Interface mutations in a minibinder against bacterial thioredoxin

A tryptophan just ahead of the catalytic cysteines of bacterial thioredoxin is the most distinctive residue of the site addressed here by a helical, 74-residue minibinder. All structures are computed, as is each verdict on whether a mutation strengthens, weakens or maintains binding; nothing is measured.

Target sequence: MSNAIKVTKSTFENEVLTQAQLTIVKFGAEWCGPCKKLDPIIDEIVKDNGDVKVCYVDIDHDGELAAEYGILSVPSTLFFKQGKVMSSIIGLVPKAKLQTAIDQYK

Starting binder: SRIARLFRRIIRGIEEGITFEEFVRAFRRLQIRIVRELRRGRLSEREARRYLRRLWKDYHYYSELYQELERRRR

Computed backbone of the complex, before any changes:
């Protein structure tokens, strides 16, 4: 996750909930193969969408946060705007699906 | 342990044919229980992490089985 901002339960409000711009939060884990395959796709999204904030939550360290948002599987990608979850995508998906959601809520 | 018994109960329910909705709800309740036990100091952070990791792996495995069953019904 070289280009995503790592967030924790303690930083989540400041990094995600207070942000007016579209903020993408990927929930993942180091043991999750599909999460690793999603990482380069997320890096492309960051590169191509300079006005979108991208964050990462490690569910191994922040299981409480994952539980708060009902994350039962990884990867899960949540799209926040103005502190509200606008959409979610479960699992490994093509870049185009992520981009479509970005274009809708940007 | 209490958490281990809950895992076994969910697995038995799956073997007895609970619906996908019941399966999701049962795993969600287990997730909430693990976090509650952590907050109360009845699980260490290491123990809670192990249970949550197992939960996510079991959820993935059984959700694939439900999807396979749904494909075959078509």
């Amino acid at each position: 996750m070289s280009n995503a901002i790592k967030v924790t339960k303690s930083t989540f409000e400041n990094e995600v909930l207070t942000q007016a711009q579209l903020t993408i939060v990927k929930f993942g884990a180091e043991w999750c193969g599909p999460c690793k395959k999603l990482d380069p796709i997320i890096d492309e999204i960051v590169k191509d969408n300079g006005d979108v904030k991208v964050c990462y939550v490690d569910i191994d360290h922040d299981g409480e946060l994952a539980a708060e948002y009902g994350i039962l599987s990884v990867p899960s990608t949540l799209f926040f705007k103005q502190g509200k979850v606008m959409s979610s995508i479960i699992g490994l998906v093509p870049k185009a699906k992520l981009q479509t959601a970005i274009d809708q809520y940007k | 342990s209490r958490i281990a018994r809950l895992f076994r109960r969910i697995i038995r329910g799956i073997e007895e044919g609970i619906t996908f909705e019941e399966f999701v709800r049962a795993f969600r309740r287990l997730q909430i229980r693990i976090v509650r036990e952590l907050r109360r100091g009845r699980l260490s952070e290491r123990e809670a992490r192990r249970y949550l990791r197992r939960l996510w792996k079991d959820y993935h495995y059984y959700s694939e089985l439900y999807q396979e069953l749904e494909r075959r019904r078509r």

The site comprises that tryptophan, target Trp31, along with Pro34 and much of the stretch from Ile59 to Val74. The binder faces it with helices 2 and 3. Each mutant is made from, and compared with, the best design so far, called the template. Mutations are carried forward only where a new template is named.

Mutant 1. Leu38Arg/Lys57Arg/Tyr59Phe alters both helices. On helix 2, Leu38 grazes target Glu64; on helix 3, Lys57 has no lasting contact and Tyr59 rests on target Leu72 and Ser73. The result is a better predicted binder, which becomes the template. Arg38 forms a salt bridge with target Glu64, Phe59 keeps the tyrosine's contacts, and Arg57 finds no steady partner. The new charge pair may help, but no mutation is isolated.

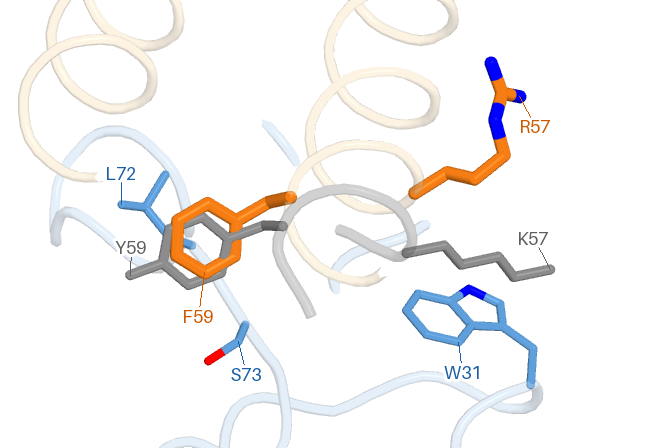
Tyr59Phe and Lys57Arg near target Trp31, Leu72 and Ser73, with old side chains gray, new ones orange and target residues blue. The close-ups each come from a single predicted structure, whose polar contacts are dashed; the text counts only contacts that most of the models share.

Mutant 2. Arg38Leu/Trp56Tyr removes that salt bridge and replaces a helix 3 tryptophan that lies against target Ile59, Gly63, Ala66 and Leu72 and hydrogen-bonds to the Ile71 backbone. Predicted binding increases, and this mutant becomes the template. Tyr56 retains most of the packing and bonds to the backbone of target Gly63 and Ala67, while binder Arg53 and Arg57 reach target Asp60 and Trp31, respectively. The smaller ring may seat helix 3 better, although its effect cannot be separated from the return to Leu38.

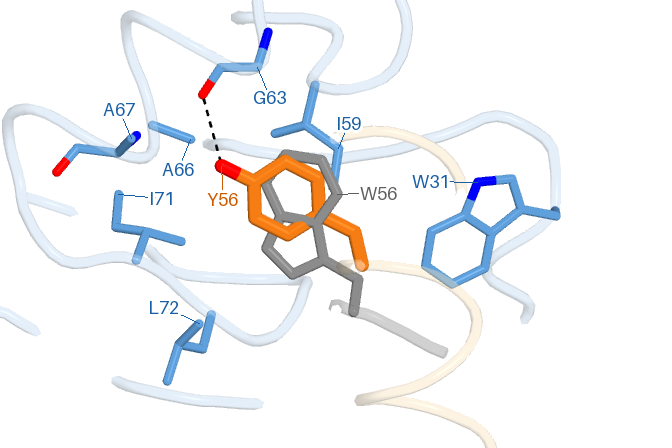
Trp56Tyr among target Trp31, Ile59, Gly63, Ala66, Ala67, Ile71 and Leu72.

Mutant 3. Leu55His changes a helix 3 residue that only brushes target Leu72. The variant is predicted to engage the target less strongly than the template does. His55 is equally peripheral, but binder Gln31 loses its packing against target Leu72, and binder Tyr56 trades its hydrogen bond to target Gly63 for one to Ile71. The cost therefore seems to arise through neighbouring residues.

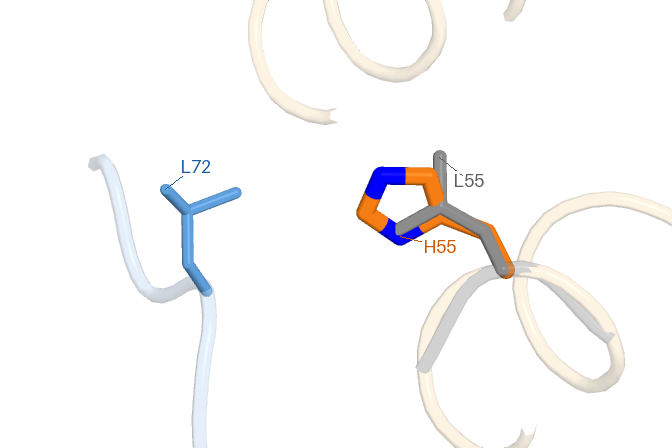
Leu55His beside target Leu72.

Mutant 4. Glu37Asp shortens an acidic helix 2 side chain that has no regular contact with the target. The model shows no appreciable change in binding. Asp37 also stays clear of the target, and keeping the charge at such a position probably disturbs little.

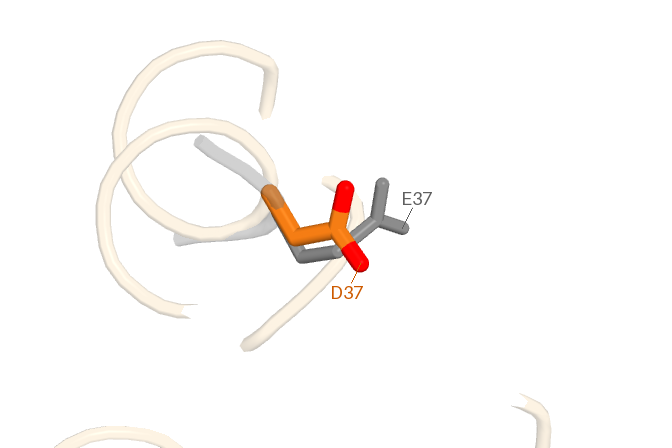
Glu37Asp, with no target residue near enough to draw.

Mutant 5. Phe27Asn/Arg39Met replaces two helix 2 residues: Phe27 skims target Leu72, and Arg39 forms a salt bridge with target Glu64. The computed effect on binding is a large decrease. Asn27 does pack against target Leu72, but Met39 hardly reaches Glu64, and binder Leu52 and Tyr56 lose interactions with target Gly63. Both the missing charge pair and the exchange of a hydrophobic ring for an amide could contribute.

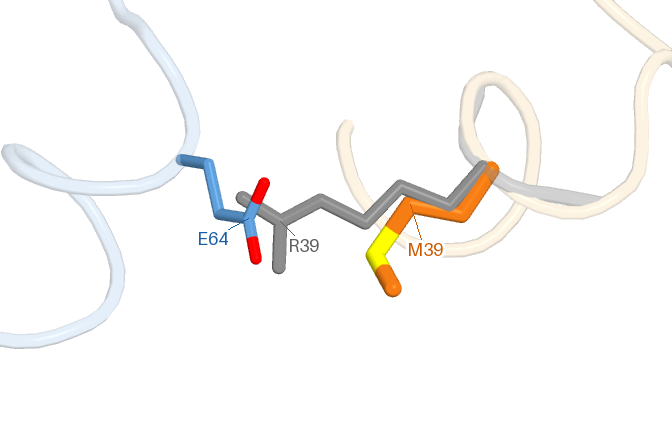
Arg39Met beside target Glu64, with the old binder laid onto the new pose.

Mutant 6. Val35Met/Leu38Val/Arg57Ala affects Val35, which sits against target Glu64 from helix 2, Leu38, which grazes the same residue, and Arg57, which now lies on target Trp31 and pairs with Asp60. This variant is expected to hold the target less tightly than the template. Met35 extends to target Gly63, but Val38 and Ala57 lack steady contacts, and binder Arg53 loses its packing and hydrogen bond with target Asp60. A looser hold around Trp31 and Asp60 of the target is one plausible cause.

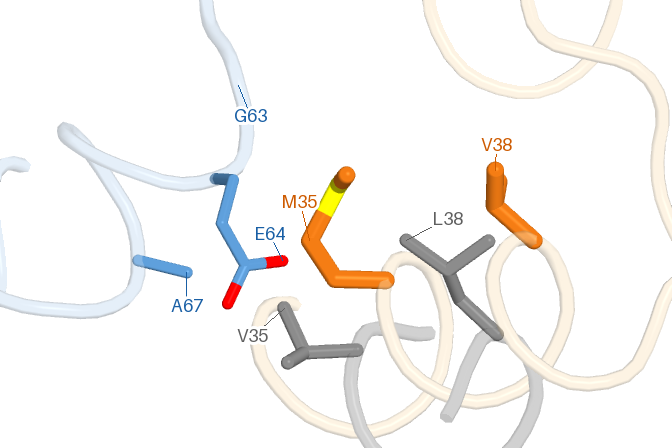
Val35Met and Leu38Val near target Gly63, Glu64 and Ala67.

Mutant 7. Ser63Glu puts a longer, charged side chain at a helix 3 position where serine has no stable target contact. It yields a better binder in the model and becomes the template. Glu63 hydrogen-bonds to target Ser73, and binder Arg53 exchanges its backbone hydrogen bond with target Asp60 for a salt bridge. Glutamate probably spans a gap that serine is too short to cross.

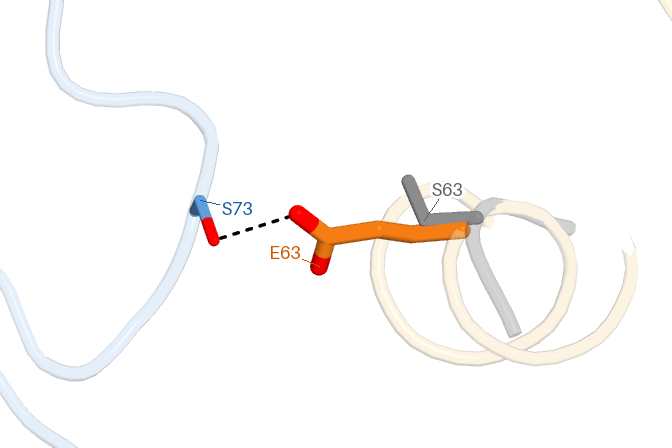
Ser63Glu beside target Ser73.

Mutant 8. Gln31Thr/Phe59Thr introduces threonine on both helices. Gln31, on helix 2, packs against target Ala67 and Leu72 and hydrogen-bonds to the Ile71 backbone, while Phe59 covers target Leu72 and Ser73. Predicted binding falls sharply. No reliable pose emerges, so new contacts cannot be assigned. Short, branched threonine probably replaces neither the reach of the amide nor the surface of the ring.

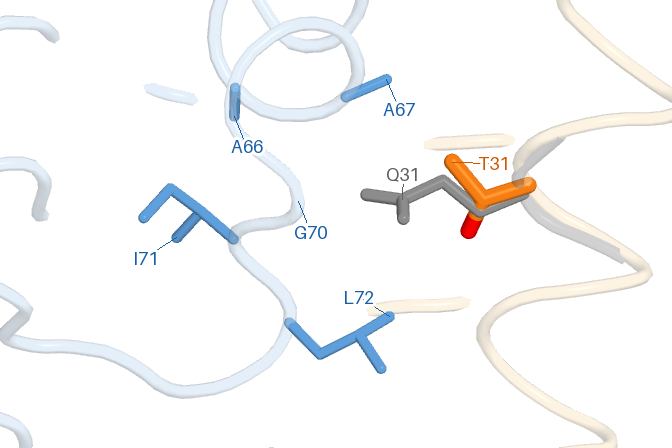
Gln31Thr laid onto the earlier design's pose, near target Ala66, Ala67, Gly70, Ile71 and Leu72.

Mutant 9. Leu38Met/Phe59Ala replaces the leucine that now packs against target Glu64 and the ring over target Leu72 and Ser73. The variant is modelled to engage the target far less strongly than the template. Met38 preserves the leucine's contact, whereas Ala59 loses those of the ring, and binder Gln31 also slips off target Leu72. Uncovering this hydrophobic residue is the likelier cause, though the mutations are not tested separately.

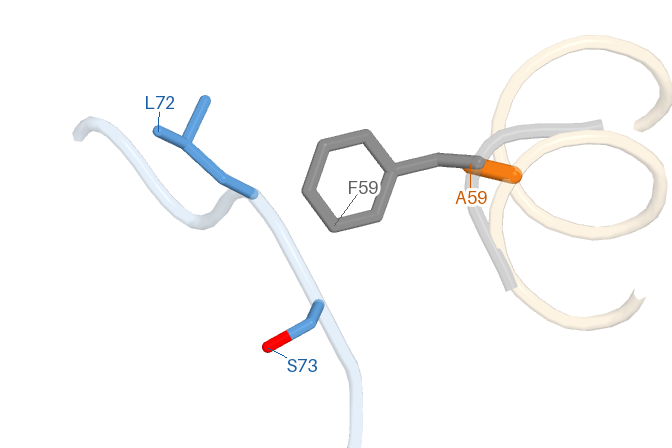
Phe59Ala beside target Leu72 and Ser73.

Mutant 10. Gln31Trp changes only the binder glutamine that contacts target Ala67, Ile71 and Leu72. The prediction is a much worse binder. The complex cannot be placed with confidence. A bulky indole presumably does not fit where the slender glutamine reaches the target backbone.

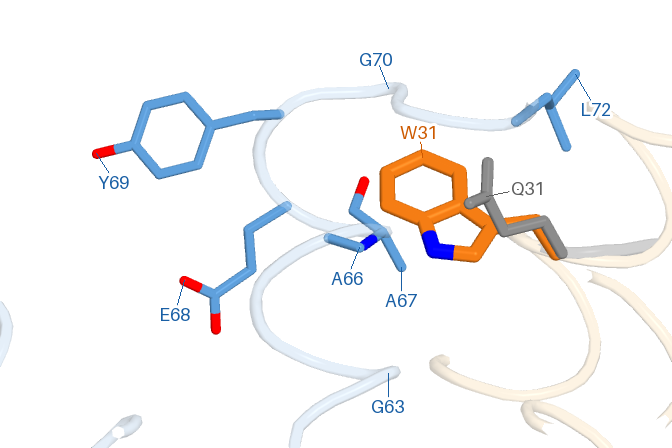
Gln31Trp laid onto the earlier design's pose, near target Gly63, Ala66 through Gly70, and Leu72.

Mutant 11. Leu52Val shortens a helix 3 residue lying against target Gly63 and Glu64. The computed change in binding is a steep decrease. Val52 makes only glancing contact with target Ile59 and Asp60, binder Arg53 loses target Asp60, and binder Tyr56 loses its hydrogen bond to target Gly63. Leucine likely fills the space over the glycine, which has no side chain, and so positions the rest of the helix.

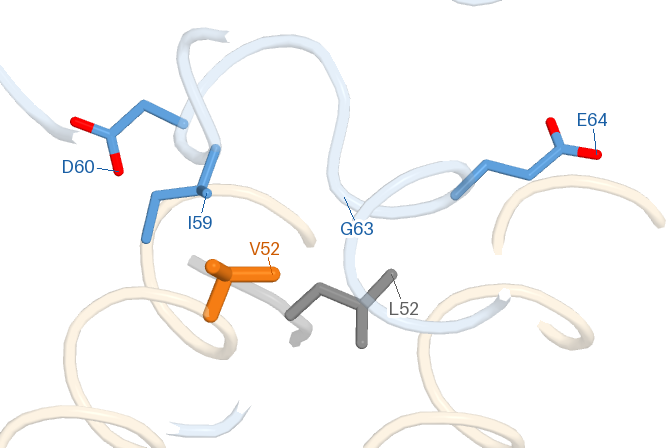
Leu52Val near target Ile59, Asp60, Gly63 and Glu64.

Mutant 12. Arg49Glu reverses the charge of a helix 3 residue at the fringe of target Asp60 and His61. The variant is predicted to bind about as strongly as the template. Glu49 remains marginal, and binder Arg53 switches from a salt bridge to a backbone hydrogen bond with target Asp60. Charge at this edge position appears to matter little.

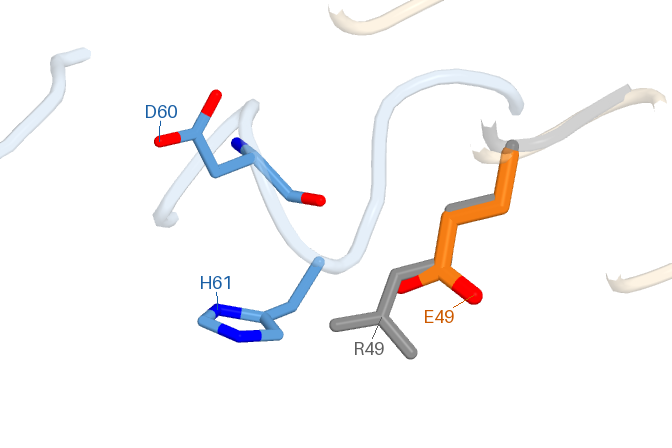
Arg49Glu near target Asp60 and His61.

Mutant 13. Leu55Asn/Tyr56Phe/Arg57His alters consecutive helix 3 residues. Leu55 brushes target Leu72; Tyr56 packs against target Trp31, Ile59, Gly63 and Leu72 and bonds to the Gly63 and Ala67 backbone; Arg57 meets target Trp31 and Asp60. The outcome is a far poorer predicted binder. Asn55 stays peripheral, Phe56 packs without hydrogen bonding, and His57 bonds to target Trp31 but has no salt bridge. Binder Glu63 also releases target Ser73. Loss of the tyrosine hydroxyl is a reasonable suspect, but the other mutations may share the cost.

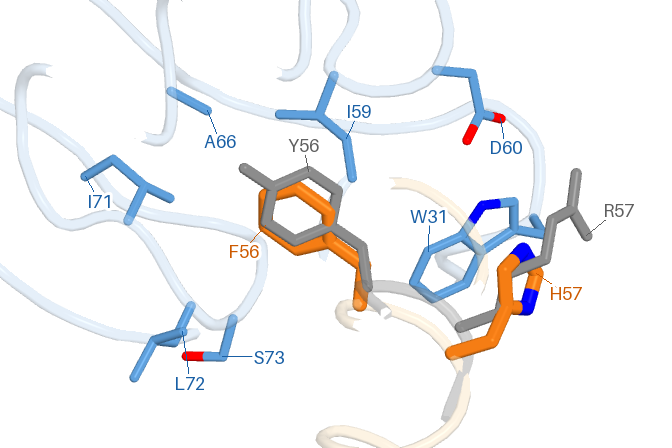
Tyr56Phe and Arg57His among target Trp31, Ile59, Asp60, Ala66, Ile71, Leu72 and Ser73.

Mutant 14. Thr19Ser/Gln31Ala/Leu65Ile changes a loop threonine and a helix 3 leucine, neither in steady contact, together with the glutamine that meets target Ala67, Ile71 and Leu72. Modelled binding decreases. Ser19 and Ile65 remain off the interface, Ala31 scarcely reaches target Ala67, and binder Arg28 moves its backbone hydrogen bond from target Ala67 to Gly70. The lost glutamine contacts offer the most direct explanation.

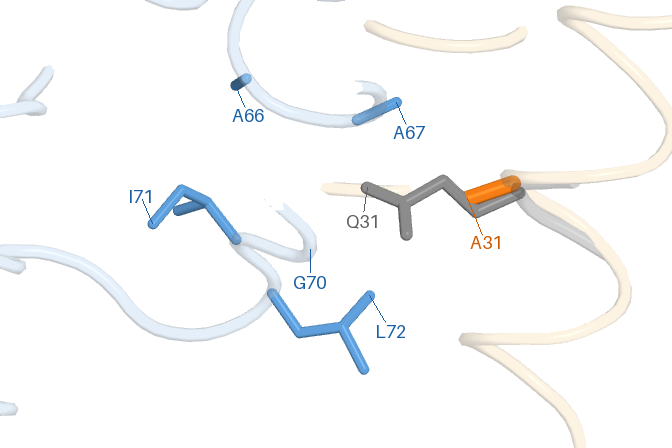
Gln31Ala near target Ala66, Ala67, Gly70, Ile71 and Leu72.

Mutant 15. Val24Asp/Phe59Gly replaces a helix 2 valine at the edge of target Leu72 and removes the ring covering Leu72 and Ser73. The variant is expected to engage the target much more weakly than the template. No dependable pose is found. Glycine supplies no side chain and tends to destabilize helices, while aspartate brings charge near a hydrophobic surface; either could be responsible.

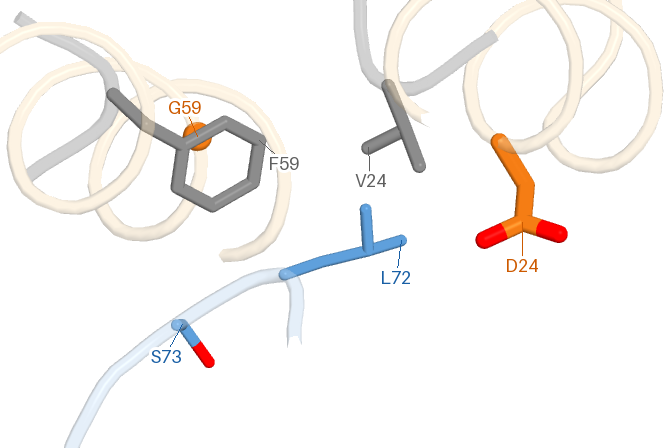
Phe59Gly and Val24Asp near target Leu72 and Ser73.

Mutant 16. Leu52Asn/Arg53Met/Phe59Trp changes the helix 3 leucine on target Gly63 and Glu64, the arginine paired with target Asp60, and the ring on target Leu72 and Ser73. It gives a much worse binder in the model. The pose shifts: Asn52 contacts target Ile59 and Asp60, Met53 lies on target Trp31, and binder Tyr56 leaves target Gly63. Trp59 keeps the ring's contacts, suggesting that these alone cannot compensate for disruption further along the helix.

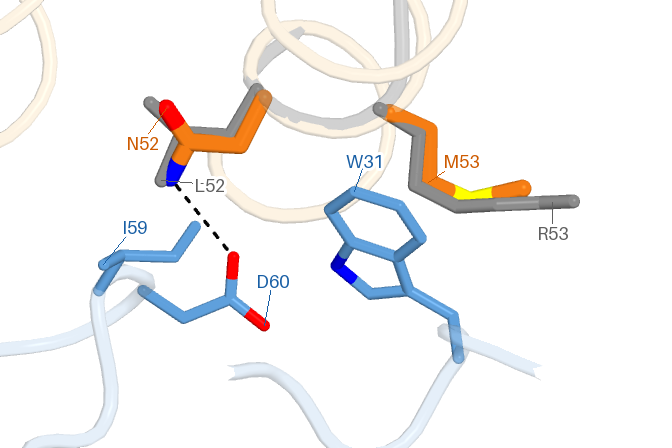
Leu52Asn and Arg53Met near target Trp31, Ile59 and Asp60, with the old binder laid onto the new pose.

Mutant 17. Val24Ala/Glu63Ser trims the valine that grazes target Leu72 and reverts the glutamate bonded to target Ser73. The predicted change in binding is a decrease. Ala24 keeps a faint contact, but Ser63 cannot maintain the hydrogen bond. This mirrors mutant 7 and supports a contribution from the glutamate.

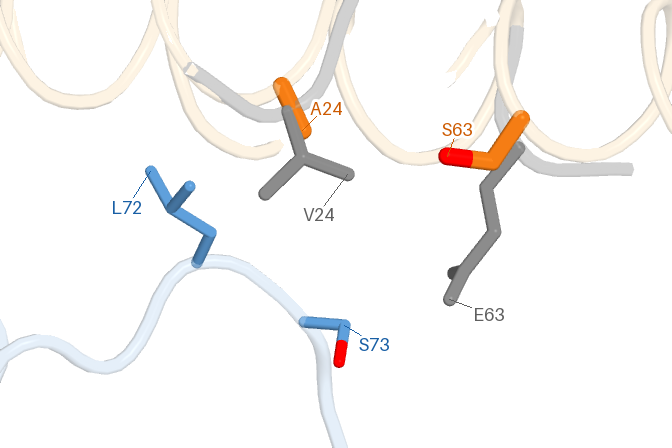
Val24Ala and Glu63Ser near target Leu72 and Ser73.

Mutant 18. Val24Ile/Gln31His enlarges the same peripheral valine and replaces the glutamine that packs against target Ala67 and Leu72 and bonds to Ile71. The variant is computed to bind far less strongly than the template. Ile24 stays marginal. His31 rests on target Ala66 and Ala67 without the backbone bond, binder Arg28 loses its bond to target Ala67, and binder Leu52 lifts off target Gly63 and Glu64. Although polar, histidine apparently cannot reproduce the geometry of glutamine.

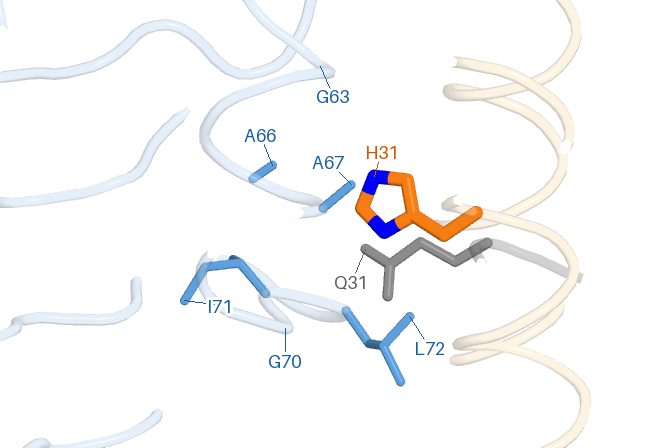
Gln31His among target Gly63, Ala66, Ala67, Gly70, Ile71 and Leu72.

Mutant 19. Gly13Glu/Arg57Lys/Glu70Asp changes non-contacting residues on helices 1 and 3, plus the arginine that lies on target Trp31 and pairs with Asp60. Predicted binding is essentially unchanged. Glu13 and Asp70 stay away from the target, and Lys57 packs against target Trp31 without the salt bridge, which thus appears dispensable.

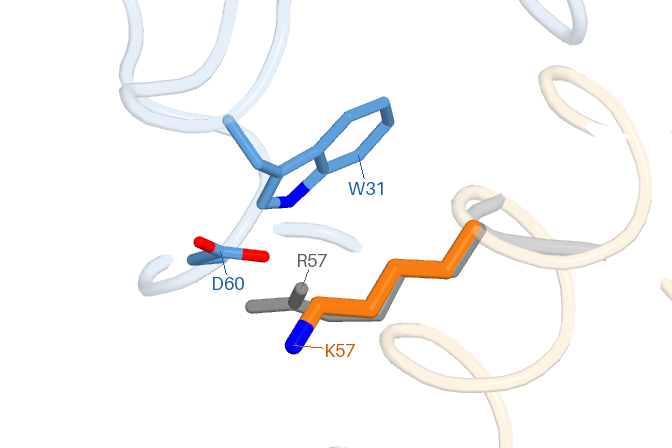
Arg57Lys near target Trp31 and Asp60.

The best design overall is mutant 7, which carries Trp56Tyr/Lys57Arg/Tyr59Phe/Ser63Glu relative to the starting binder and is predicted to bind far better than it.

Final binder: SRIARLFRRIIRGIEEGITFEEFVRAFRRLQIRIVRELRRGRLSEREARRYLRRLYRDFHYYEELYQELERRRR

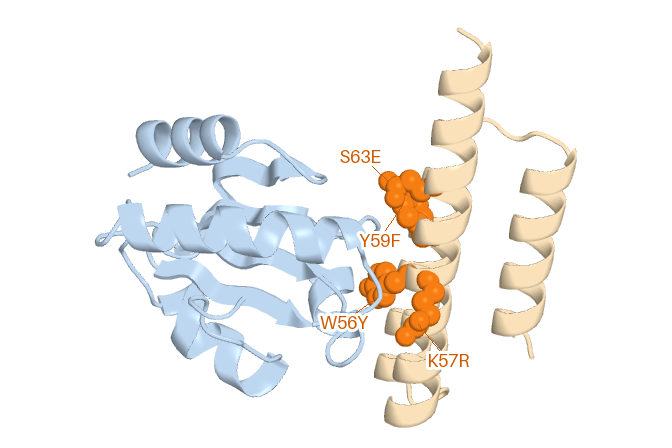
The whole final complex, with the target pale blue, the binder pale orange and side chains that differ from the start as orange spheres.

The final interface is modelled with confidence, and the predictions favor a binder that surrounds target Leu72 while hydrogen-bonding to the nearby backbone. At its centre, they favor glutamine at binder position 31 to reach target Ile71, leucine at 52 over target Gly63, tyrosine at 56 to combine packing with bonds to target Gly63 and Ala67, and an aromatic ring such as phenylalanine at 59 over target Leu72 and Ser73. Single mutations support positions 31 and 52, whereas the case for 56 and 59 rests on combinations.

Around this centre, the predictions favor glutamate at binder position 63 to reach target Ser73. Less certainly, they favor arginines at 39 and 53 opposite target Glu64 and Asp60, and a long basic side chain at 57 against target Trp31. Binder positions 13, 37, 49 and 70 tolerate the substitutions tried. The changes to avoid are shortening the glutamine at 31 or replacing it with a ring, shrinking the side chain at 52 or 59, and making 55 polar even though it hardly meets the target. Removing the hydroxyl at 56 is probably unfavorable as well.